# Mutating an antibody Fv against a PadR family transcriptional regulator

The target was a PadR family transcriptional regulator from the Terrabacteria group.

Target sequence (residues written without a prefix): MKGLTELLKGVLEGMILQKISNGETYGYEITKYLNDLGFDEIVEGTVYTILLRVEKKGLVEVEKKKICSRPS

Starting Fv (heavy chain H: and light chain L:, each numbered sequentially): VH: EVQLVESGGGLVQPGRSLKLSCLASGSTIKNMYMKWIRQAPGKGLEWVASIRPDGDTPYYADTVKGRFTISRDNARNTLYLQMTSLRSEDTALYYCAADDFFKKPEDSDFWGPGTVVTVSS VL: EIVLTQSPTTMAASPGEKVTLNCLASSSVYSITWYQQKSGASPKLWIYGTSNLASGVPNRFSGSGSGTSYSLAISSMEAEDVATYYCLHDRFGRSITFGAGTKLELK

Co-folded model of the target and the binder:
């Protein structure tokens, strides 16, 4: 189960980064986007963990709650 | 609706310690960004400290770093600010503020009424 | 670290006048938040993400800007708009900066 969970987080990271690349967004919009694509069981904690990872990588900037792509 | 109520302010001498509390009701604080913001009499707003929900990662303004500690107790739904080595410059109204990252911004910005800290000989 | 410089420090406006408050960031940012604070009250979120009005904010308010230059505008001043307005930049809780505020008074 751990290996499948980590694979899912990798797929979700790619999807979240693509959503952010299409425009500035907020956490509730990311959650809705994933739910609308059929990921109904994605909890906000999972989205938050992924956002922390991509922010640490310098791929996004979060200002208050607004999430923006960073130029590479 | 989330309500925040600060307590623990008072009159203290320079060099002493004081612990502020902020009790939340209406929702758990577990997943919230929590902050202490202060305002000296007749002055503007100044950030003091923040704590993110990710492993309770704290951040501090340079003016308080090493003297103040932000923490929270999710079981008690309470945010804390432990203040040590207090100075007259720390005299202010201390606000507790919270932000639910996964709610719309217009629905999730909460402030308490503040608690007064006076540092005076 | 981002420094926010608000101008003017104080502004007086008559009812019906257009008001513009400025916030200059020391380096480029993606967005600015505005708070309104009335005397004796806690600050209230007023504008978020540069241009989005918070709940209950009258449509006569607007926010704009990009890069380093941001503004809050009131199309027609009303007495209830008397307050101090703060711009803010919050980098994911790691660093939070307020401008010094602009006090808006009724002329």
């Amino acid at each position: 189960m751990k290996g499948l969970t980590e694979l899912l987080k990798g797929v979700l990271e790619g999807m979240i980064l693509q959503k952010i690349s299409n425009g500035e967004t907020y956490g509730y919009e990311i959650t809705k986007y994933l739910n609308d694509l059929g990921f109904d069981e994605i909890v906000e904690g999972t989205v938050y963990t992924i956002l922390l990872r991509v922010e640490k990588k310098g791929l996004v900037e979060v200002e208050k709650k607004k999430i923006c792509s960073r130029p590479s | 609706e989330v309500q925040l109520v600060e307590s623990g302010g008072g009159l203290v001498q320079p060099g002493r310690s004081l612990k502020l509390s902020c009790l939340a009701s209406g929702s758990t604080i577990k997943n919230m960004y929590m902050k202490w913001i202060r305002q000296a009499p007749g002055k503007g707003l100044e950030w003091v400290a923040s704590i993110r929900p990710d492993g309770d990662t704290p951040y501090y303004a340079d003016t308080v770093k090493g003297r103040f500690t932000i923490s929270r107790d999710n079981a008690r739904n309470t945010l804390y600010l432990q203040m040590t080595s207090l100075r007259s410059e720390d005299t202010a109204l201390y606000y507790c503020a919270a932000d639910d990252f996964f709610k719309k911004p217009e629905d999730s910005d909460f402030w308490g009424p503040g608690t007064v800290v006076t540092v005076s000989s | 670290e981002i420094v926010l410089t608000q101008s003017p420090t104080t502004m007086a406006a008559s009812p019906g006048e257009k008001v513009t408050l400025n916030c200059l960031a020391s380096s480029s940012v993606y967005s600015i938040t505005w708070y309104q604070q009335k005397s004796g009250a806690s600050p209230k979120l007023w504008i978020y993400g540069t241009s989005n009005l918070a709940s209950g904010v009258p449509n006569r308010f607007s926010g704009s800007g990009s890069g380093t230059s941001y503004s809050l505008a009131i199309s027609s001043m009303e007495a209830e708009d008397v307050a101090t307005y703060y711009c803010l930049h919050d980098r994911f809780g790691r660093s939070i900066t307020f401008g010094a505020g602009t006090k808006l008074e009724l002329k």

All structures and changes in binding described here were predicted computationally, not measured.

## 1. H:D109W

The first candidate, H:D109W in CDR-H3, was predicted to be strongly deleterious compared with its parent, the starting Fv. H:Asp109 had formed a salt bridge with target Lys64, and with tryptophan there the complex could not be modelled reliably. Losing the negative charge, adding a bulky ring, or both may have disrupted the site around that lysine.

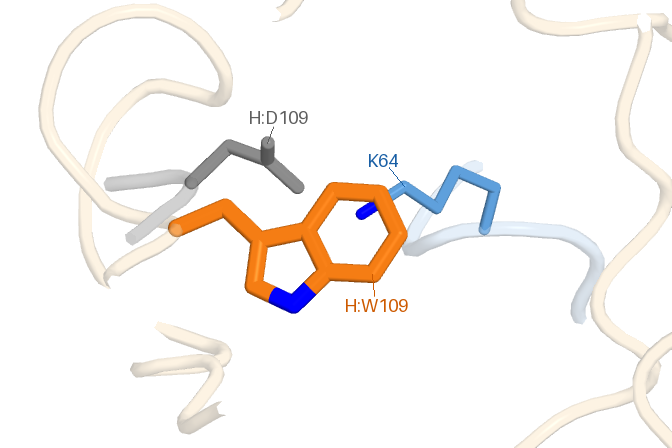
H:D109W near target Lys64, with the old side chain in gray, the new one in orange and the target in blue. Throughout, dashed lines are the polar contacts of just the one model drawn; only those that persist from model to model count as bonds in the text.

## 2. L:T33H

L:T33H, in CDR-L1, was predicted to weaken binding greatly. In the parent, L:Thr33 lay against target Lys64, whereas the candidate had no dependable binding pose. An imidazole ring needs more room than threonine and may have crowded the lysine. The parent was kept.

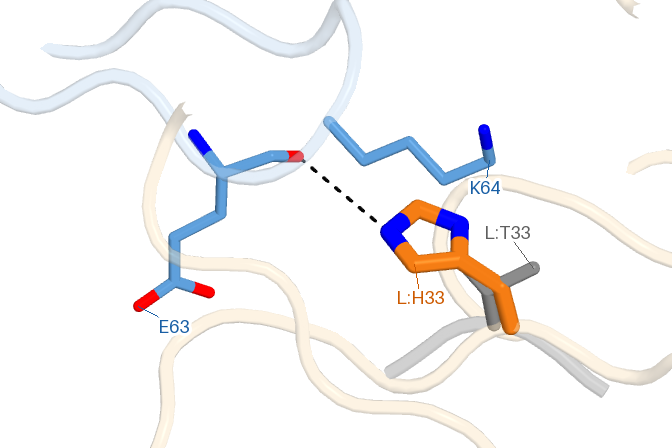
L:T33H beside target Glu63 and Lys64.

## 3. H:K103M

The CDR-H3 mutation H:K103M was predicted to be neutral and was not carried forward. H:Lys103 had made a backbone hydrogen bond with target Lys65, while methionine only grazed Tyr28. H:Ser108 gained packing against Lys65, but H:Asp100 lost its backbone hydrogen bond to that residue and H:Phe101 lost contact with target Tyr48. The positive charge at this position appeared to be dispensable.

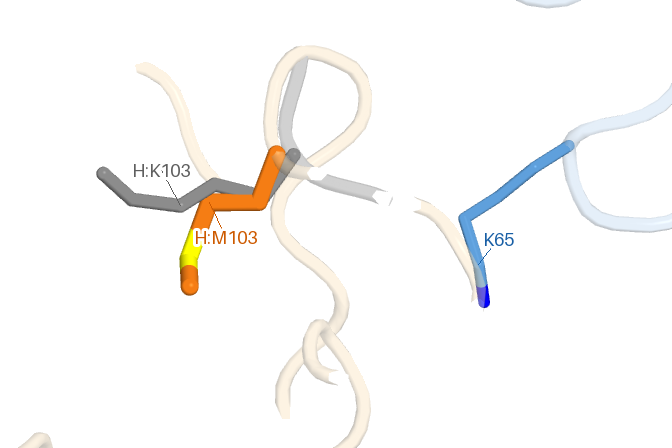
H:K103M shown with target Lys65.

## 4. L:S31Y

With L:S31Y in CDR-L1, the Fv was a far poorer predicted binder. L:Ser31 had hydrogen-bonded to target Glu63, through backbone as well as side chain, and rested against Lys66. The candidate could not be placed on the target with confidence. Tyrosine retains a hydroxyl but holds it much farther out, so it probably could not reproduce serine's close fit.

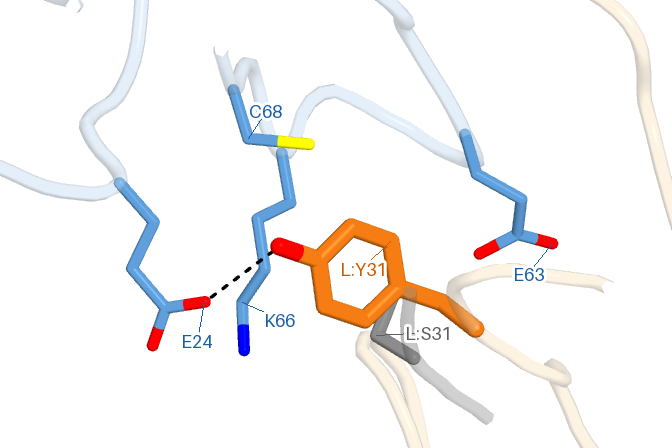
L:S31Y among target Glu24, Glu63, Lys66 and Cys68.

## 5. H:K103G

H:K103G, in CDR-H3, was predicted to be beneficial, and the candidate became the parent. Glycine gave up the lysine's backbone hydrogen bond with target Lys65 and made only faint contact with Tyr28. Methionine had done the same without benefit, so these contacts did not explain the gain. Glycine allows backbone angles that other residues disfavor, which may have let the loop sit with less strain.

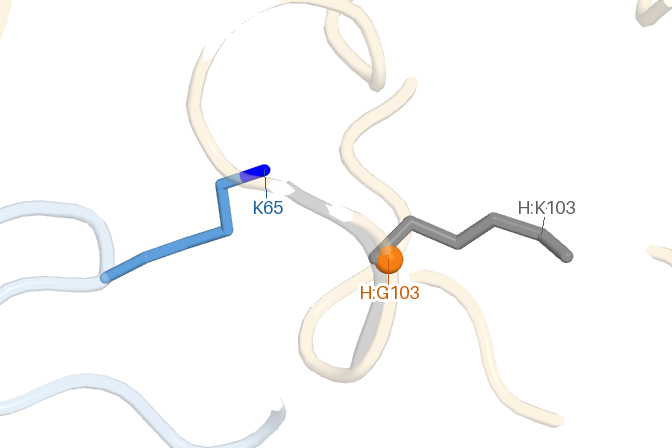
H:K103G next to target Lys65.

## 6. L:R91H

The CDR-L3 mutation L:R91H was predicted to weaken binding relative to the new parent and was dropped. The salt bridge from L:Arg91 to target Glu61 became a hydrogen bond, and L:Tyr35 stopped packing against Lys64. Histidine is shorter than arginine and mostly uncharged, which probably made it a less suitable partner for the glutamate in this parent.

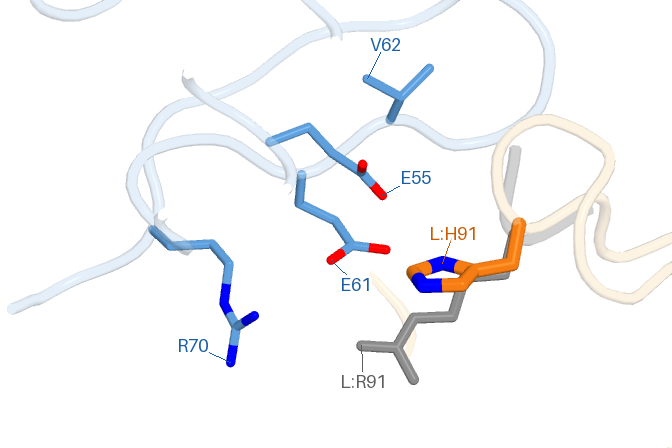
L:R91H with target Glu55, Glu61, Val62 and Arg70.

## 7. H:P105Y

H:P105Y in CDR-H3 gave a much poorer predicted binder. H:Pro105 had rested against target Tyr26, and no reliable complex emerged once it was replaced. Proline both restrains a loop and offers a compact surface to an aromatic ring. Tyrosine may have removed that restraint or simply been too large.

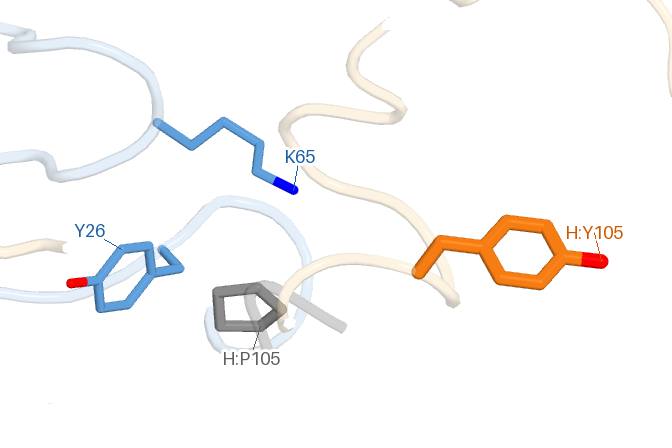
H:P105Y overlaid on the parent's pose, with target Tyr26 and Lys65.

## 8. L:R94K

L:R94K, in CDR-L3, was predicted to leave binding about the same. Lysine preserved the salt bridge that L:Arg94 had made with target Glu55, suggesting that either long, positively charged side chain could serve. The parent retained its arginine.

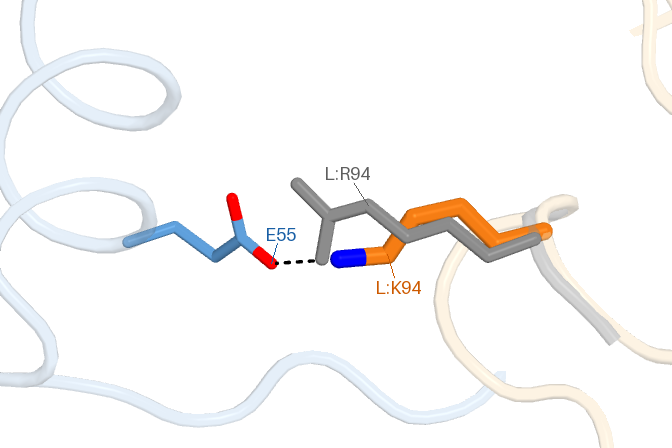
L:R94K beside target Glu55.

## 9. H:F101V

The candidate carrying H:F101V in CDR-H3 was a far poorer predicted binder. H:Phe101 had contacted target Gly27, Tyr48, Leu51, Val62, Lys65 and Ile67, a largely nonpolar site where helices meet strand residues. With valine, the binding pose was uncertain. Its short, branched side chain probably could not span the space that the ring had filled.

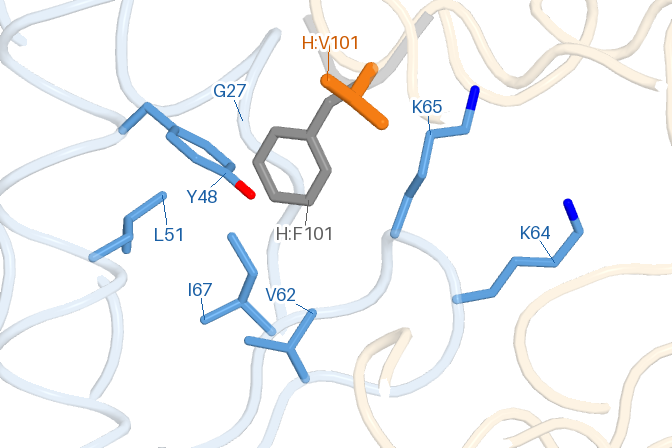
H:F101V overlaid on the parent's pose, amid target Gly27, Tyr48, Leu51, Val62, Lys64, Lys65 and Ile67.

## 10. L:F92V

In CDR-L3, L:F92V was predicted to be strongly deleterious. L:Phe92 had packed against target Tyr48, Leu52, Glu55 and Val62, and shared a main-chain hydrogen bond with Val62. Valine kept only the packing against Val62. A new salt bridge from H:Arg52 to Glu55 and contact between H:Pro105 and Tyr28 did not compensate. The ring seemed necessary for reaching the helix while the backbone paired with the strand.

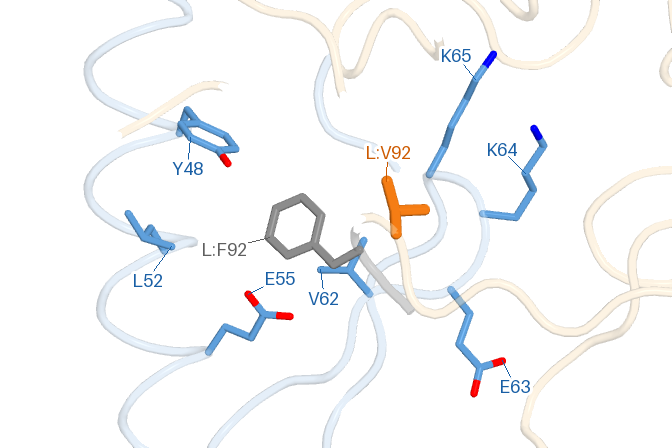
L:F92V with target residues including Tyr48, Leu52, Glu55 and Val62.

## 11. L:Y30S

The CDR-L1 mutation L:Y30S was predicted to strengthen binding, and it joined H:K103G in the parent. L:Tyr30 had lain against target Glu61, Glu63, Cys68 and Pro71, with a backbone hydrogen bond to Glu63. Serine instead made a backbone hydrogen bond with Lys66.

The neighbors rearranged as well. Target Glu63 gained a hydrogen bond with L:Thr33 and a backbone one with L:Asp90, while losing its bond with L:His89 and its backbone bond with L:Ser31. The salt bridge between L:Arg91 and Glu61 also disappeared, so it was not essential in every setting. Removing the bulky ring may have let the light chain settle more favorably along the strand.

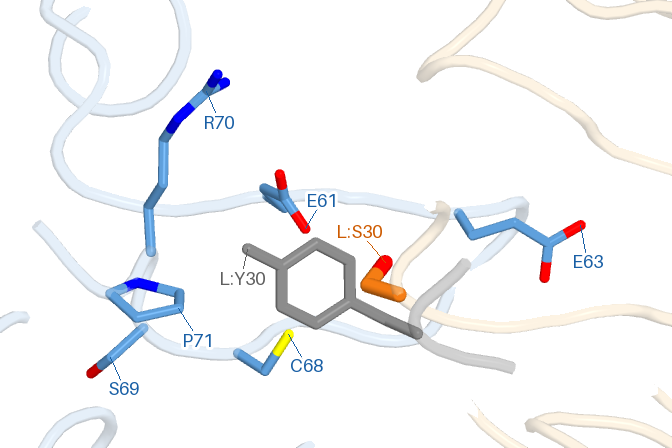
L:Y30S near target Glu61, Glu63, Cys68, Ser69, Arg70 and Pro71.

## 12. H:D100H

H:D100H, in CDR-H3, was predicted to weaken binding sharply. Histidine retained the aspartate's backbone hydrogen bond with target Lys65, but H:Ser108 lost its own backbone bond to that lysine, and H:Pro105 gained contact with Tyr28. These modest shifts did not account for so large an effect. The aspartate may have supported the loop's shape or its charge balance near the target lysines.

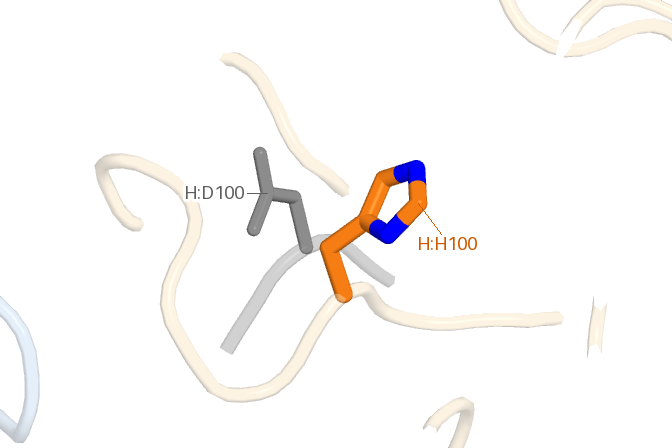
H:D100H, with no target residue close enough to be drawn.

## 13. H:G103D

H:G103D in CDR-H3 was predicted to be deleterious, so glycine stayed. Where glycine had brushed target Tyr28, aspartate restored a backbone hydrogen bond with Lys65. However, H:Ser108 lost its backbone bond to Lys65, and H:Asp100 came close to the similarly charged Glu44. Together with the lysine and methionine results, this suggested that backbone freedom mattered more here than a direct contact.

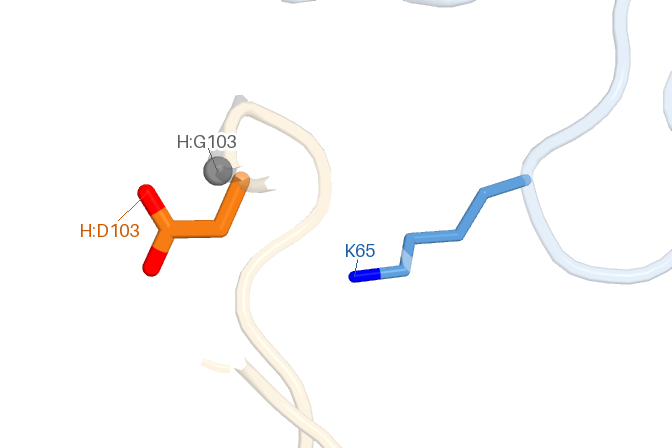
H:G103D alongside target Lys65.

## 14. H:S108N

The CDR-H3 mutation H:S108N was predicted to be neutral and was not adopted. H:Ser108 had made both backbone and side-chain hydrogen bonds with target Lys65, and asparagine kept only the backbone one. H:Asp107 gained a backbone bond to the same lysine, while H:Asp99 lost its salbridge to it. The gains and losses around Lys65 apparently balanced.

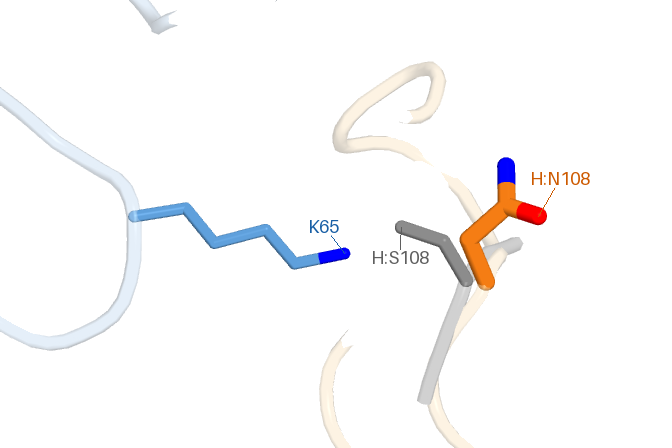
H:S108N near target Lys65.

## 15. L:F92V

Made in the parent that now included L:Y30S, the CDR-L3 mutation L:F92V gave a far poorer predicted binder. Here L:Phe92 had contacted target Leu51 as well as Tyr48, Leu52, Glu55 and Val62, and still paired its backbone with Val62. The valine candidate yielded no trustworthy pose. A large penalty in both parents supported the idea that this site needed a large hydrophobic group.

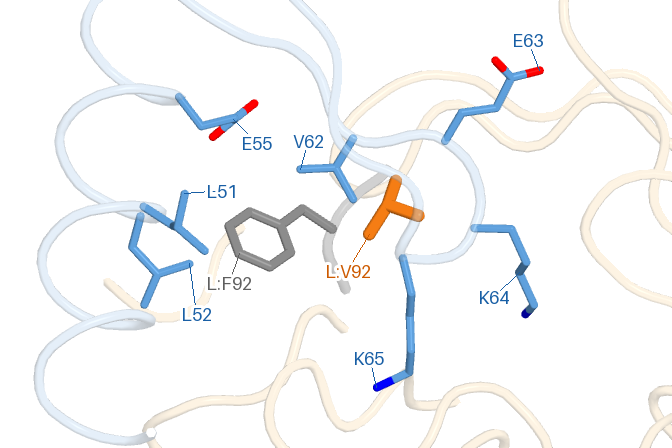
L:F92V with target residues including Leu51, Leu52, Glu55 and Val62.

## 16. H:F101L

H:F101L, in CDR-H3, was predicted to weaken binding and was set aside. Of the broad surface that H:Phe101 had covered, leucine reached only target Tyr48. Elsewhere, H:Arg52 gained a salt bridge with Glu55 and H:Asp54 packed against Leu52. The penalty was milder than valine's had been in the earlier parent, consistent with a larger aliphatic side chain partly replacing the ring.

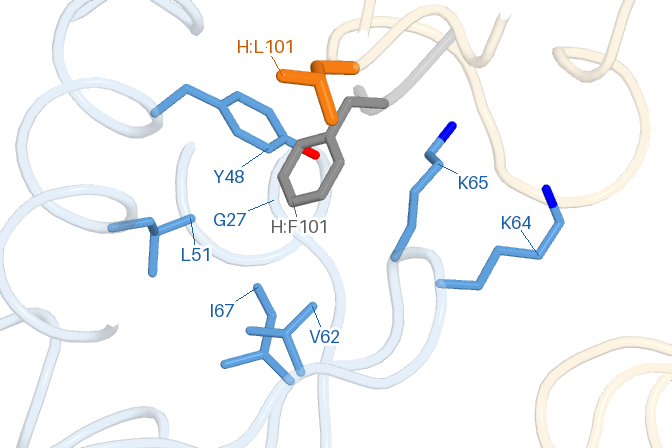
H:F101L amid target Gly27, Tyr48, Leu51, Val62, Lys64, Lys65 and Ile67.

## 17. H:P53S

With H:P53S in CDR-H2, predicted binding was essentially unchanged, and the parent was retained. H:Pro53 had packed against target Tyr48, which serine hardly reached, while neighboring H:Asp54 gained contact with Leu52. Either the proline contributed little or the new contact offset its loss.

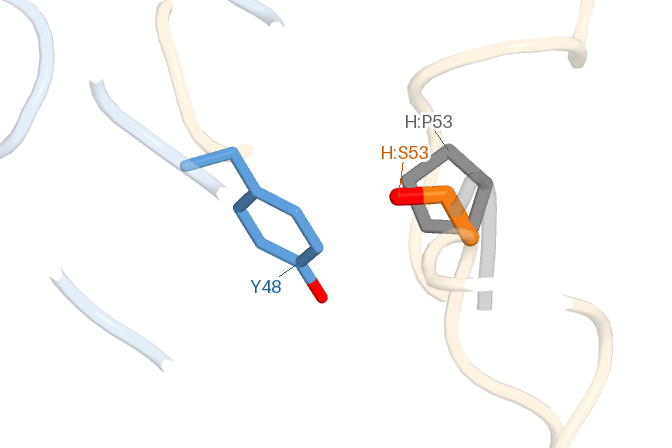
H:P53S beside target Tyr48.

## 18. H:Y33V

The CDR-H1 mutation H:Y33V produced a better predicted binder and was carried forward. H:Tyr33 had made no consistent contact with the target, and valine only skimmed Tyr48. Packing appeared elsewhere, between H:Asp54 and Leu52 and between H:Asp99 and Lys64. The benefit was probably indirect, with the smaller side chain letting nearby loops approach the target.

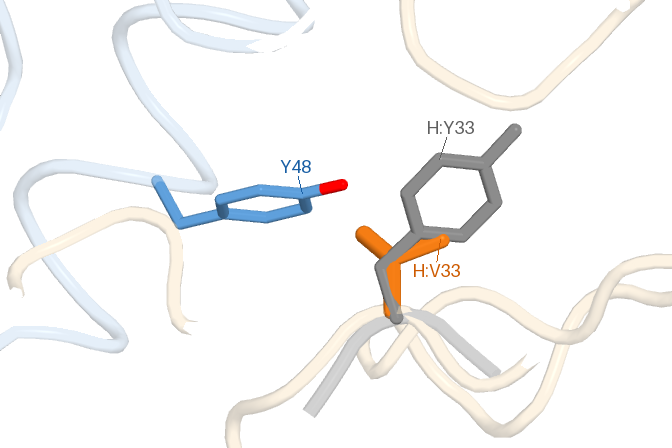
H:Y33V next to target Tyr48.

## The final design

The best design combined H:K103G, L:Y30S and H:Y33V. It was a far better predicted binder than the starting Fv, and its interface was modelled with confidence.

Final sequence: VH: EVQLVESGGGLVQPGRSLKLSCLASGSTIKNMVMKWIRQAPGKGLEWVASIRPDGDTPYYADTVKGRFTISRDNARNTLYLQMTSLRSEDTALYYCAADDFFGKPEDSDFWGPGTVVTVSS VL: EIVLTQSPTTMAASPGEKVTLNCLASSSVSSITWYQQKSGASPKLWIYGTSNLASGVPNRFSGSGSGTSYSLAISSMEAEDVATYYCLHDRFGRSITFGAGTKLELK

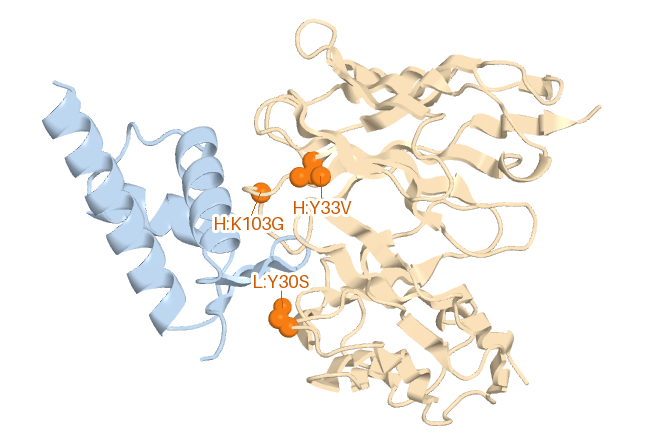
The whole final complex, with the target in pale blue, the Fv in pale orange and side chains that differ from the start as orange spheres.

## What this target wants from a binder

The predictions favored large aromatic anchors at H:Phe101 and L:Phe92, covering the nonpolar surface around target Tyr48, Leu51 and Val62. Every smaller replacement tried was predicted to weaken binding. H:Phe102 also packed against the helices but was not tested, and proline was preferred over tyrosine where H:Pro105 met Tyr26.

Along target Glu63 to Lys66, the predictions favored compact polar and acidic partners. H:Asp109 and the untested H:Asp99 supplied salt bridges, L:Ser31 and L:Thr33 fitted closely against Glu63 and Lys64, and H:Asp100 seemed to help indirectly. Opposite Glu55, L:Arg94 and lysine served about equally well, while H:Pro53 and H:Ser108 tolerated the small polar replacements tried.

Every predicted gain came from a smaller residue: H:Gly103, L:Ser30 and H:Val33. The predictions therefore favored trimming bulk at those positions, while avoiding any shrinkage of the phenylalanine anchors or the introduction of rings at the close-fitting polar sites.